Side-chain replacements in a nanobody against a Beutenbergiaceae protein

The target is the mycothiol-dependent maleylpyruvate isomerase metal-binding domain-containing protein from Beutenbergiaceae.

Target sequence: MSADDDLRTGPRADLVAALRAARPTDPTLCEGWEARHLAAHVVLRERRPVQVALSMARSVDPTAGLADGARDAEGYARLVDQVEEGPSRLSPLEWAPVANVVEFLVHAADVRRGNGLPETQAELPEHLTTAVWRSVRPMATLRYRRSAARGGVGLVLVSPLARAVLARGERSAVLSGTPLELALWVSGRERASLATVEGPDDAVAAFLAAHTDLPPHLR

Starting nanobody, numbered sequentially along the chain: EVQLVESGGRLVRTGGSLRLSCAASGITSSELTYGWFRQAPGKEREVVAAIIPLFGIMWHADFVKGRFTISRDNAKNTVYLQMNSLKPEDTAVYYCAASYQYSFNERNYNYWGQGTQVTVSS

Modelled complex:
């Protein structure tokens, strides 16, 4: 299997493996989502836009409605099989680009870490870690560069692959970890990420304020 | 992470019109479901309308059908609620909210704006 083929199929396979290891009612890092809800979301996004439209027209919650049929093991297994199949061969979405690498890997972690943080992160092939690294830098830049709470504090990302200066300052905070751990941190899953923040105390405090200056929910 | 900022709430007369705006920013804002909710004094917050921009799907609660229209401007990453034929019972704080789920249920919305007051006078 080539690296390009694995970029297309590997992240989905990782999510499927995580979902198959979970029970349908296991919690995930996505607040309010059990594993079945996360699986239903992927299926609706990729395969069932007409079902989403019909559910909405009938005032039925599309995600909860599909997830309700997956409370037992048999229904859940069928739903996860649809995640594995991906977009319908008859759907225009079948030709979606492989831009979902980070999404699937992060969602696999959402499923696996719903009940606790792992001691170590599973190793990923270099081509997947490289793809995540390429995505995490613009994600972090968008999130942090313009934050008023950051002030003039610099921000540096460090991974085994490379470092990236996202913002310059006389003092800098350093967020370190594998690209996946960085992606988890940046996407609001910092309490379930193995990435760490280092630097002078005032720089670290400013970065953490920038990170949390927008609550994930008003509460 | 998504930031939501509502604007446009004000005092209007019965029968009048008003457009609310919700500026959304953040890494995944184009892939979220957006909703308008409202809460009148002493009442529970209720869903008014929702939009799933990815599919172009819009939903409106029965009590606002024909009067309110949700829409989105992709270029400005702004969600709108056009409110026509306003009634005194439409008086409420209106909230913009966003969810990763395709849902109109309040409990599934993770990101919330601060709210904008709409007051409809007799």
């Amino acid at each position: 299997m080539s690296a390009d083929d694995d970029l297309r199929t590997g992240p989905r396979a990782d999510l499927v493996a995580a979902l198959r290891a979970a029970r349908p009612t296991d919690p995930t890092l996505c607040e309010g989502w059990e594993a079945r809800h996360l699986a239903a979301h992927v299926v609706l996004r990729e395969r069932r836009p007409v079902q989403v439209a019909l559910s909405m027209a009938r005032s039925v919650d599309p995600t909860a409605g599909l997830a309700d049929g997956a409370r037992d093991a048999e229904g859940y297994a069928r739903l996860v099989d649809q995640v594995e199949e991906g977009p319908s061969r008859l759907s225009p979405l079948e030709w979606a680009p492989v831009a979902n690498v980070v999404e699937f890997l992060v969602h696999a972690a959402d499923v696996r870490r719903g009940n606790g943080l792992p001691e170590t992160q599973a190793e990923l092939p270099e081509h997947l870690t490289t793809a995540v690294w390429r995505s995490v830098r613009p994600m972090a830049t968008l999130r942090y560069r313009r934050s008023a709470a950051r002030g003039g504090v610099g921000l540096v990302l460090v991974s085994p692959l490379a470092r990236a200066v996202l913002a310059r300052g006389e003092r800098s905070a350093v967020l370190s970890g594998t690209p996946l751990e960085l992606a988890l941190w940046v996407s609001g899953r910092e309490r379930a990420s193995l990435a760490t923040v280092e630097g002078p105390d005032d720089a670290v405090a400013a970065f953490l304020a920038a990170h949390t200056d927008l609550p994930p929910h008003l509460r | 992470e998504v930031q939501l900022v509502e604007s446009g709430g004000r005092l209007v007369r019965t029968g009048g019109s008003l457009r609310l705006s919700c500026a959304a920013s953040g890494i995944t804002s184009s892939e979220l479901t957006y909703g308008w909710f409202r809460q009148a004094p002493g009442k529970e917050r209720e869903v008014v309308a929702a939009i799933i921009p990815l599919f172009g799907i819009m939903w409106h609660a029965d009590f606002v059908k024909g009067r309110f229209t949700i829409s989105r401007d992709n270029a400005k990453n702004t969600v709108y609620l056009q409110m026509n034929s306003l009634k005194p019972e439409d008086t409420a704080v209106y909230y913009c909210a966003a969810s990763y789920q395709y849902s109109f249920n309040e409990r599934n919305y993770n990101y919330w704006g601060q709210g904008t007051q709409v007051t409809v006078s007799s």

All structures and binding effects described here are computed predictions, and none has been measured.

The first variant changes the nanobody's Ile52 to Leu, in CDR2, and is predicted to bind better than the start. Either side chain rests against target Met56, but the neighbours adjust: binder Leu54 gains target Pro49 and Val52, while binder Phe55 leaves target Arg45 and Val52. Leucine branches farther from the backbone than isoleucine, which may help the loop settle on this hydrophobic patch. This variant becomes the running best.

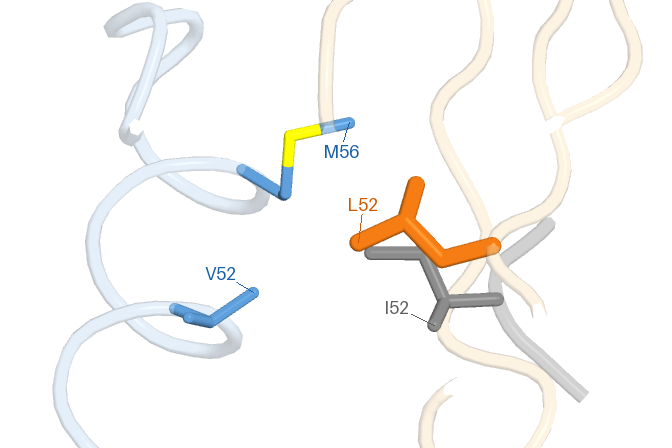
Ile52 to Leu beside target Val52 and Met56, with the old side chain gray, the new one orange and target residues blue. Dashes in these pictures mark polar contacts in a single prediction; a bond that most other predictions lack is treated as absent in the text.

Replacing Tyr102 with Trp, in CDR3, ranks far lower. The tyrosine lies against His41, Leu44, Arg45 and Val52 on a helical part of the target, whereas the variant has no reliable placement. The larger indole may not fit this site, and Tyr102 stays.

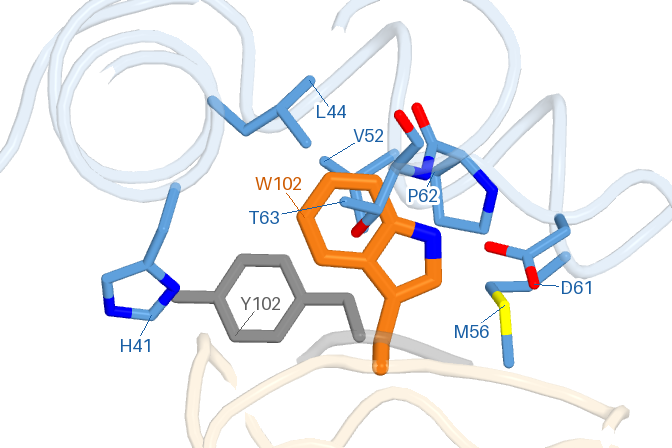
Tyr102 to Trp, overlaid on the earlier pose near target His41, Leu44, Val52 and Thr63.

With Tyr102 to Phe, the nanobody is predicted to bind far worse, and no dependable complex emerges. Phenylalanine keeps the ring and lacks only the hydroxyl, so that polar group appears to matter, although the tyrosine's contacts do not show why. The running best is unchanged.

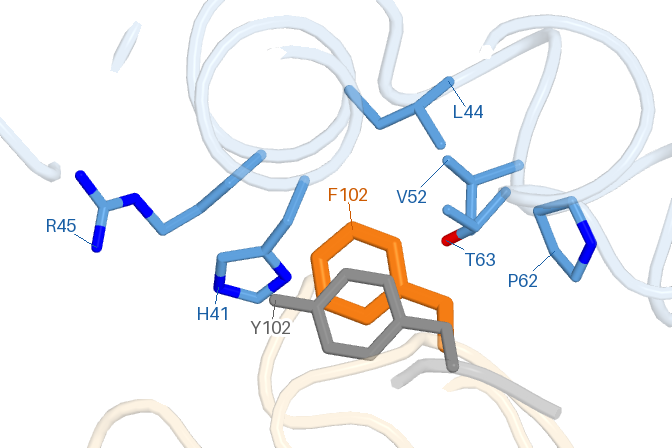
Tyr102 to Phe among target His41, Leu44, Arg45 and Val52.

A variant combining Leu52 to Trp, Leu54 to Ile, Phe104 to Val and Asn110 to Thr ranks far lower and is set aside. In the running best, the two leucines cover target Pro49, Val52 and Met56, binder Phe104 spans target Met56 and the Ser59 to Asp61 loop, and binder Asn110 hydrogen-bonds to the backbone of target Glu31. The variant cannot be placed reliably. Reshaping so much hydrophobic surface may spoil the fit, but no single replacement can be blamed.

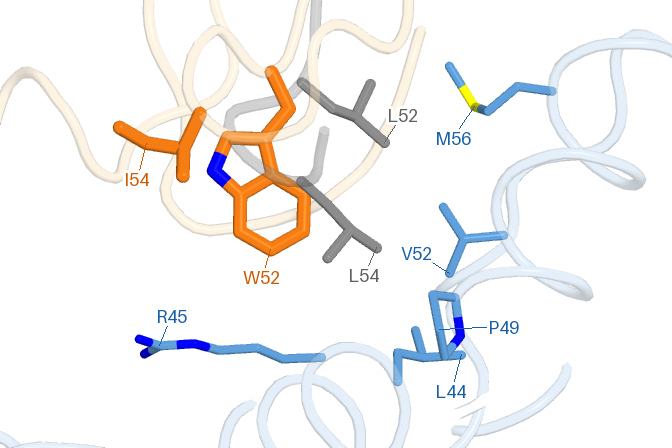
Leu54 to Ile and Leu52 to Trp, overlaid on the earlier pose near target Pro49, Val52 and Met56.

Together, Tyr100 to Leu, Gln101 to Leu, Asn110 to Tyr and Tyr111 to Glu give much worse predicted binding. Binder Tyr100 and Gln101 both lean on target Trp33 beforehand, while Tyr111 has no steady partner. The new contacts are uncertain, but losing a ring and an amide beside that tryptophan is one plausible cost. None of the four is kept.

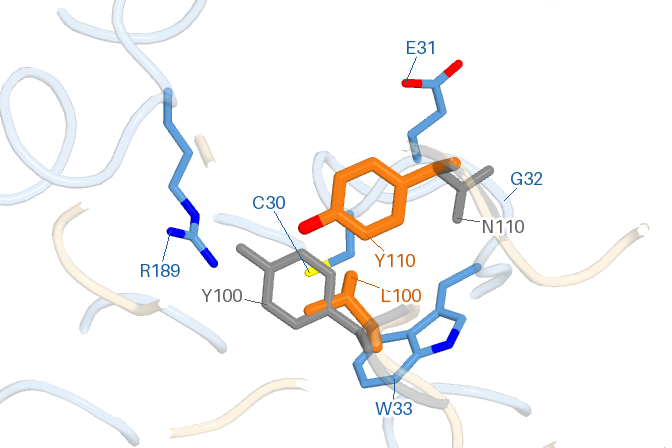
Tyr100 to Leu and Asn110 to Tyr, overlaid on the earlier pose near target Cys30, Glu31 and Trp33.

The combination of Tyr100 to Arg, Gln101 to Asn, Asn108 to Tyr and Asn110 to Ala ranks higher and becomes the running best. Binder Arg100 still lies on target Cys30 and Trp33 and adds a hydrogen bond to the backbone of target Glu31, a bond that position 110 gives up. Binder Asn101 hydrogen-bonds to target Trp33. At position 108, a bond to target Asp61 gives way to packing against target His37, Thr63 and Ala64 and a bond to Asp68.

The nanobody also shifts, and its CDR3 backbone gains hydrogen bonds to target Asp61 and Thr63. Broader packing and a better-seated loop could explain the gain, which belongs to the four replacements as a group.

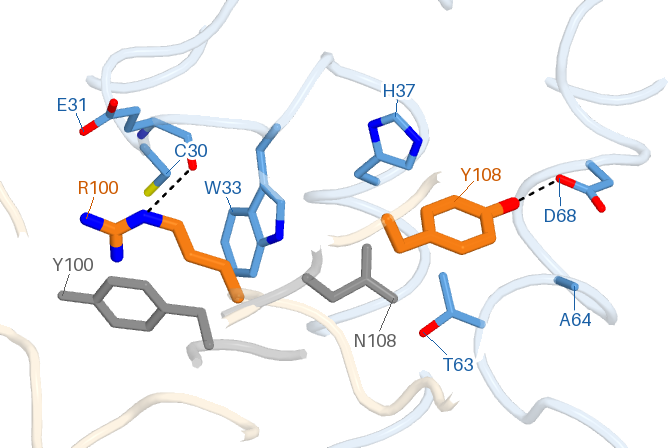
Tyr100 to Arg and Asn108 to Tyr with target Glu31, Trp33, His37, Thr63 and Asp68.

Changing Met58 to Arg in CDR2 leaves the rank about the same. The methionine only grazes target Met56 and the arginine finds no lasting partner, so this position seems to contribute little. Binder Met58 is retained.

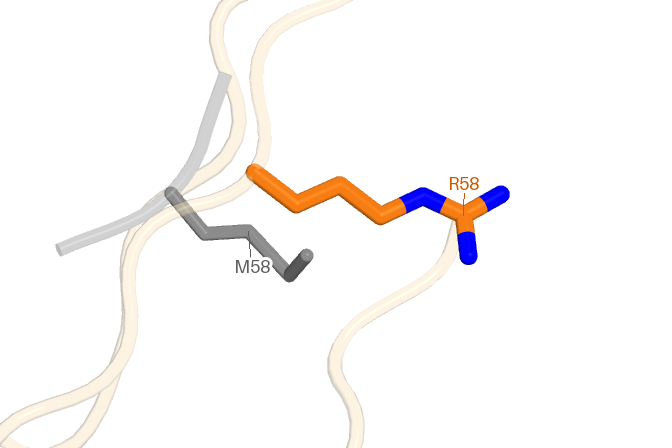
Met58 to Arg, with no target residue close enough to be drawn.

A variant carrying Ile57 to Trp, Phe104 to His and Tyr111 to His is predicted to bind far worse and is dropped. It sits differently on the target. Position 57 keeps target Ala53 but exchanges Val52 and Met56 for Pro49. Binder His104 hydrogen-bonds to the backbone of target Met56 but loses Val60 and Asp61, and binder His111 lacks the tyrosine's bond to target Glu31. Extra bulk at 57 and a more polar ring at 104 may both suit the hydrophobic patch poorly.

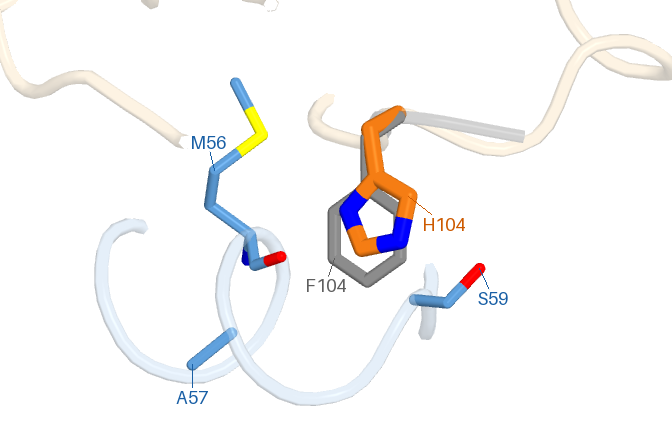
Phe104 to His near target Met56, Ala57 and Ser59, with the earlier binder overlaid on the new pose.

With Arg100 to Tyr, Asn101 to Gln and Asn105 to Ser, the design ranks far higher and becomes the running best. The first two restore starting residues, now alongside binder Tyr108 and Ala110. Tyr100 meets target Trp33 and Arg219 and hydrogen-bonds to the backbone of target Pro216. Gln101 bonds to target Thr63 and the backbone of target His37, in place of the asparagine's bond to Trp33. Ser105 keeps a backbone bond to target Asp61 and adds one through its hydroxyl, a good partner for a carboxylate. These gains appear to outweigh the lost bond between binder Tyr108 and target Asp68.

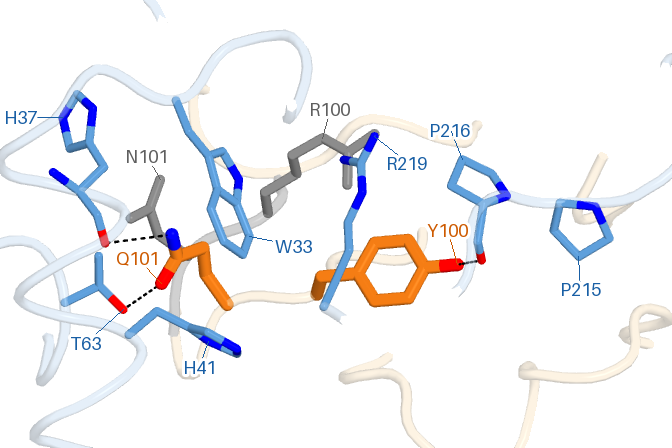
Arg100 to Tyr and Asn101 to Gln with target Trp33, His37, Thr63, Pro216 and Arg219.

In this background, Tyr102 to Trp is predicted to bind much worse. The tyrosine nestles against target Leu44, Arg45 and Pro62, while tryptophan trades these for Val52. The nanobody shifts, and its Tyr100 leaves target Trp33. As before, the larger ring seems a poor fit, and tyrosine stays.

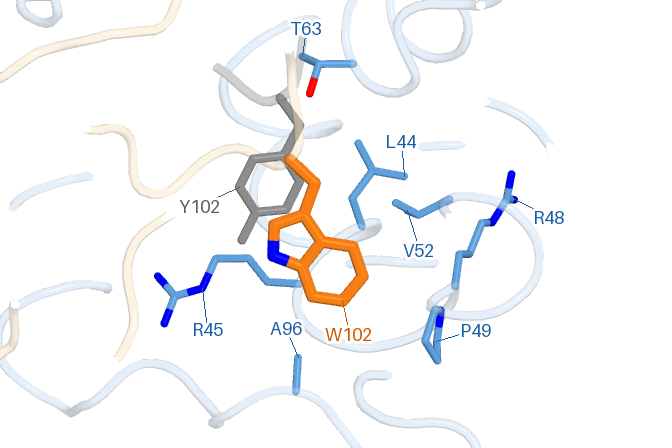
Tyr102 to Trp near target Leu44, Arg45, Val52 and Thr63.

On its own, Gln101 to Asn ranks far lower. Asparagine still touches target Trp33 and Thr63 and hydrogen-bonds to the former, but the bonds to target His37 and Thr63 disappear, as do some CDR1 contacts. The amide is the same, so glutamine's extra methylene probably supplies the reach needed in this pose. Gln101 is kept.

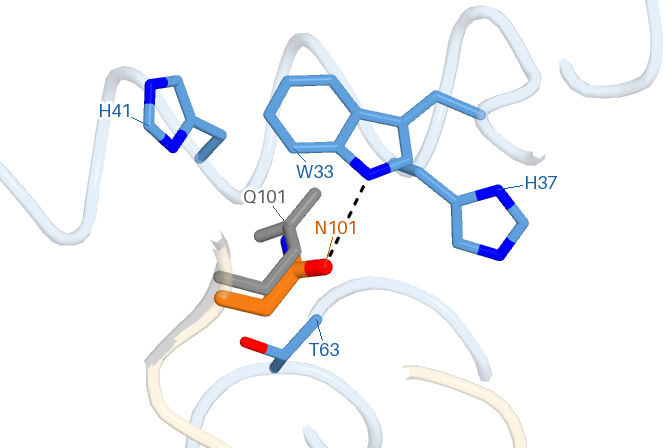
Gln101 to Asn among target Trp33, His37, His41 and Thr63.

Predicted binding is far worse for the combination of Ile27 to Arg, Gln101 to Ser and Arg107 to Lys, which is discarded. In CDR1, Ile27 rests on target Leu142, Arg143 and Pro215, whereas arginine keeps only Arg143 and brings like charges together. Binder Ser101 lacks glutamine's bonds to target His37 and Thr63, and Lys107 loses the salt bridge to target Asp68. Any of these could contribute.

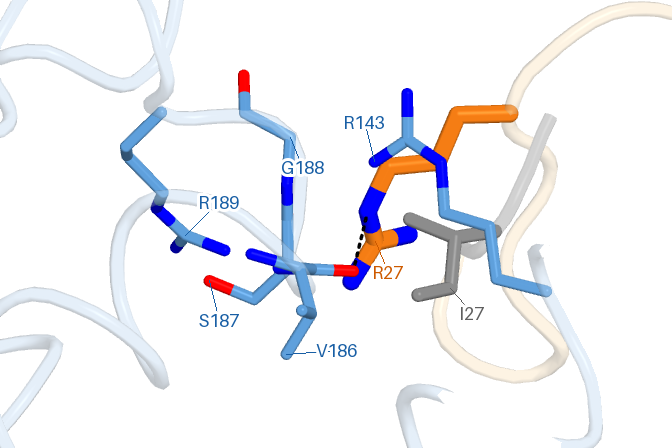
Ile27 to Arg near target Arg143 and Arg189, with the earlier binder overlaid on the new pose.

The replacement Tyr111 to Arg ranks much lower and is not adopted. Tyrosine merely brushes target Pro216 and arginine makes no stable contact, so local contacts do not explain the size of the drop. The effect may be indirect, since binder Ile27, Thr28 and Tyr100 lose target Leu142, His217 and Arg219, respectively.

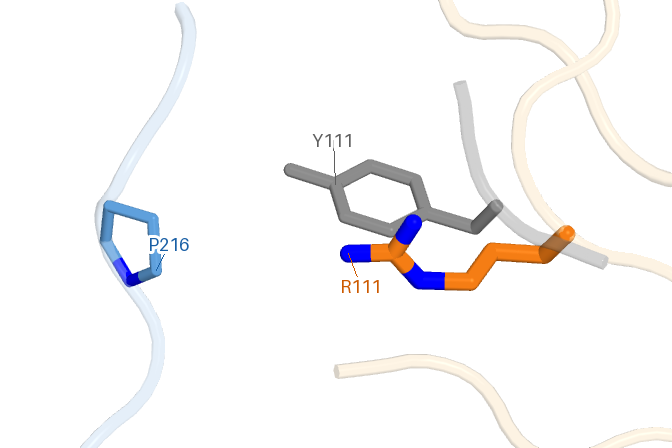
Tyr111 to Arg beside target Pro216.

Combining Met58 to Thr, Gln101 to Gly, Tyr102 to Ile and Phe104 to Leu gives a nanobody predicted to bind far worse, with no well-defined position on the target. It lacks the amide that bonds to target His37 and Thr63 and the rings that cover target Leu44 and Met56. These CDR3 losses probably matter more than peripheral position 58. The running best stands.

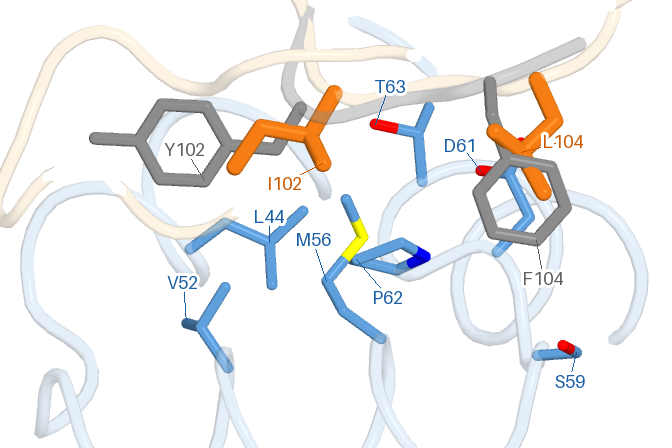
Tyr102 to Ile and Phe104 to Leu, overlaid on the earlier pose near target Leu44, Met56 and Asp61.

A variant with Ile27 to Arg, Leu54 to Arg, Tyr100 to Arg and Gln101 to Ser ranks far lower and is rejected. Its placement is unresolved. In the existing pose, the new arginines would lie near target Arg143, the nonpolar Pro49 and Val52, and Arg219, so repulsion and buried charge may add to the loss of the glutamine.

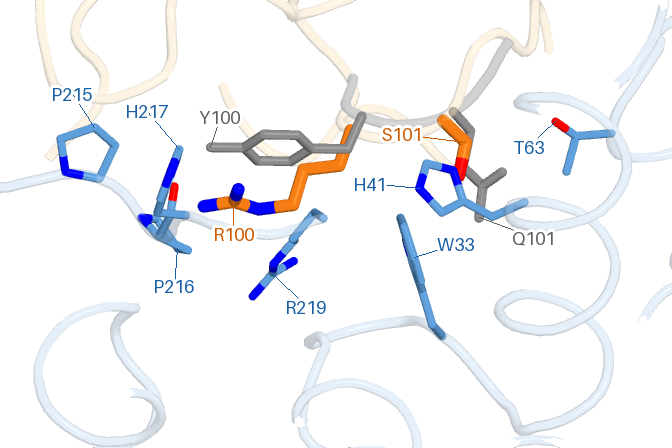
Gln101 to Ser and Tyr100 to Arg, overlaid on the earlier pose near target Trp33, Thr63 and Arg219.

With Ile27 to Val, Thr28 to Phe, Ile57 to Asn and Tyr108 to Phe, the design ranks lower, and the running best is retained. Binder Val27 loses steady contact, Phe28 only skims target His217 where threonine packed, and Asn57 gives up target Ala53. Binder Phe108 preserves the tyrosine's packing, which suggests that the cost lies mainly in CDR1 and CDR2.

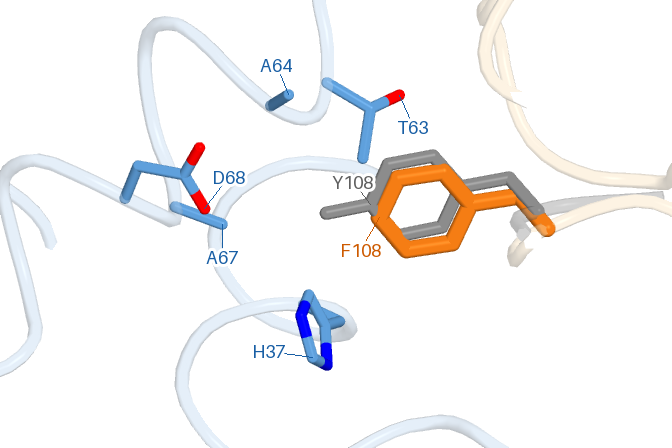
Tyr108 to Phe with target His37, Thr63, Ala64 and Asp68.

The best design overall carries Ile52 to Leu, Asn105 to Ser, Asn108 to Tyr and Asn110 to Ala, and is predicted to bind far better than the start.

Its sequence is: EVQLVESGGRLVRTGGSLRLSCAASGITSSELTYGWFRQAPGKEREVVAAILPLFGIMWHADFVKGRFTISRDNAKNTVYLQMNSLKPEDTAVYYCAASYQYSFSERYYAYWGQGTQVTVSS

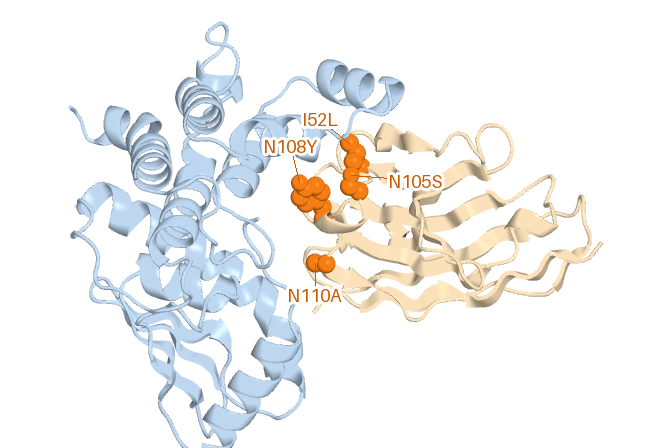
The final complex, with the target pale blue, the binder pale orange and side chains that differ from the start as orange spheres.

Against this target, the predictions favor an interface centred on CDR3. The clearest preferences are for binder Gln101, long enough to hydrogen-bond to target His37 and Thr63, and binder Tyr102, against target Leu44, Arg45 and Pro62. Grouped replacements also support aromatic rings at binder positions 100, 104 and 108, a small hydroxyl at 105 for target Asp61, and arginine at 107 for target Asp68. Around this core, they favor aliphatic side chains: binder Leu52, Leu54 and Ile57 over the target's Pro49 to Met56 patch, and binder Ile27 beside target Leu142. They disfavor shortening binder Gln101, changing the ring at 102, placing arginine at 111, and, less certainly, crowding the hydrophobic patch or bringing positive charge close to target Arg143.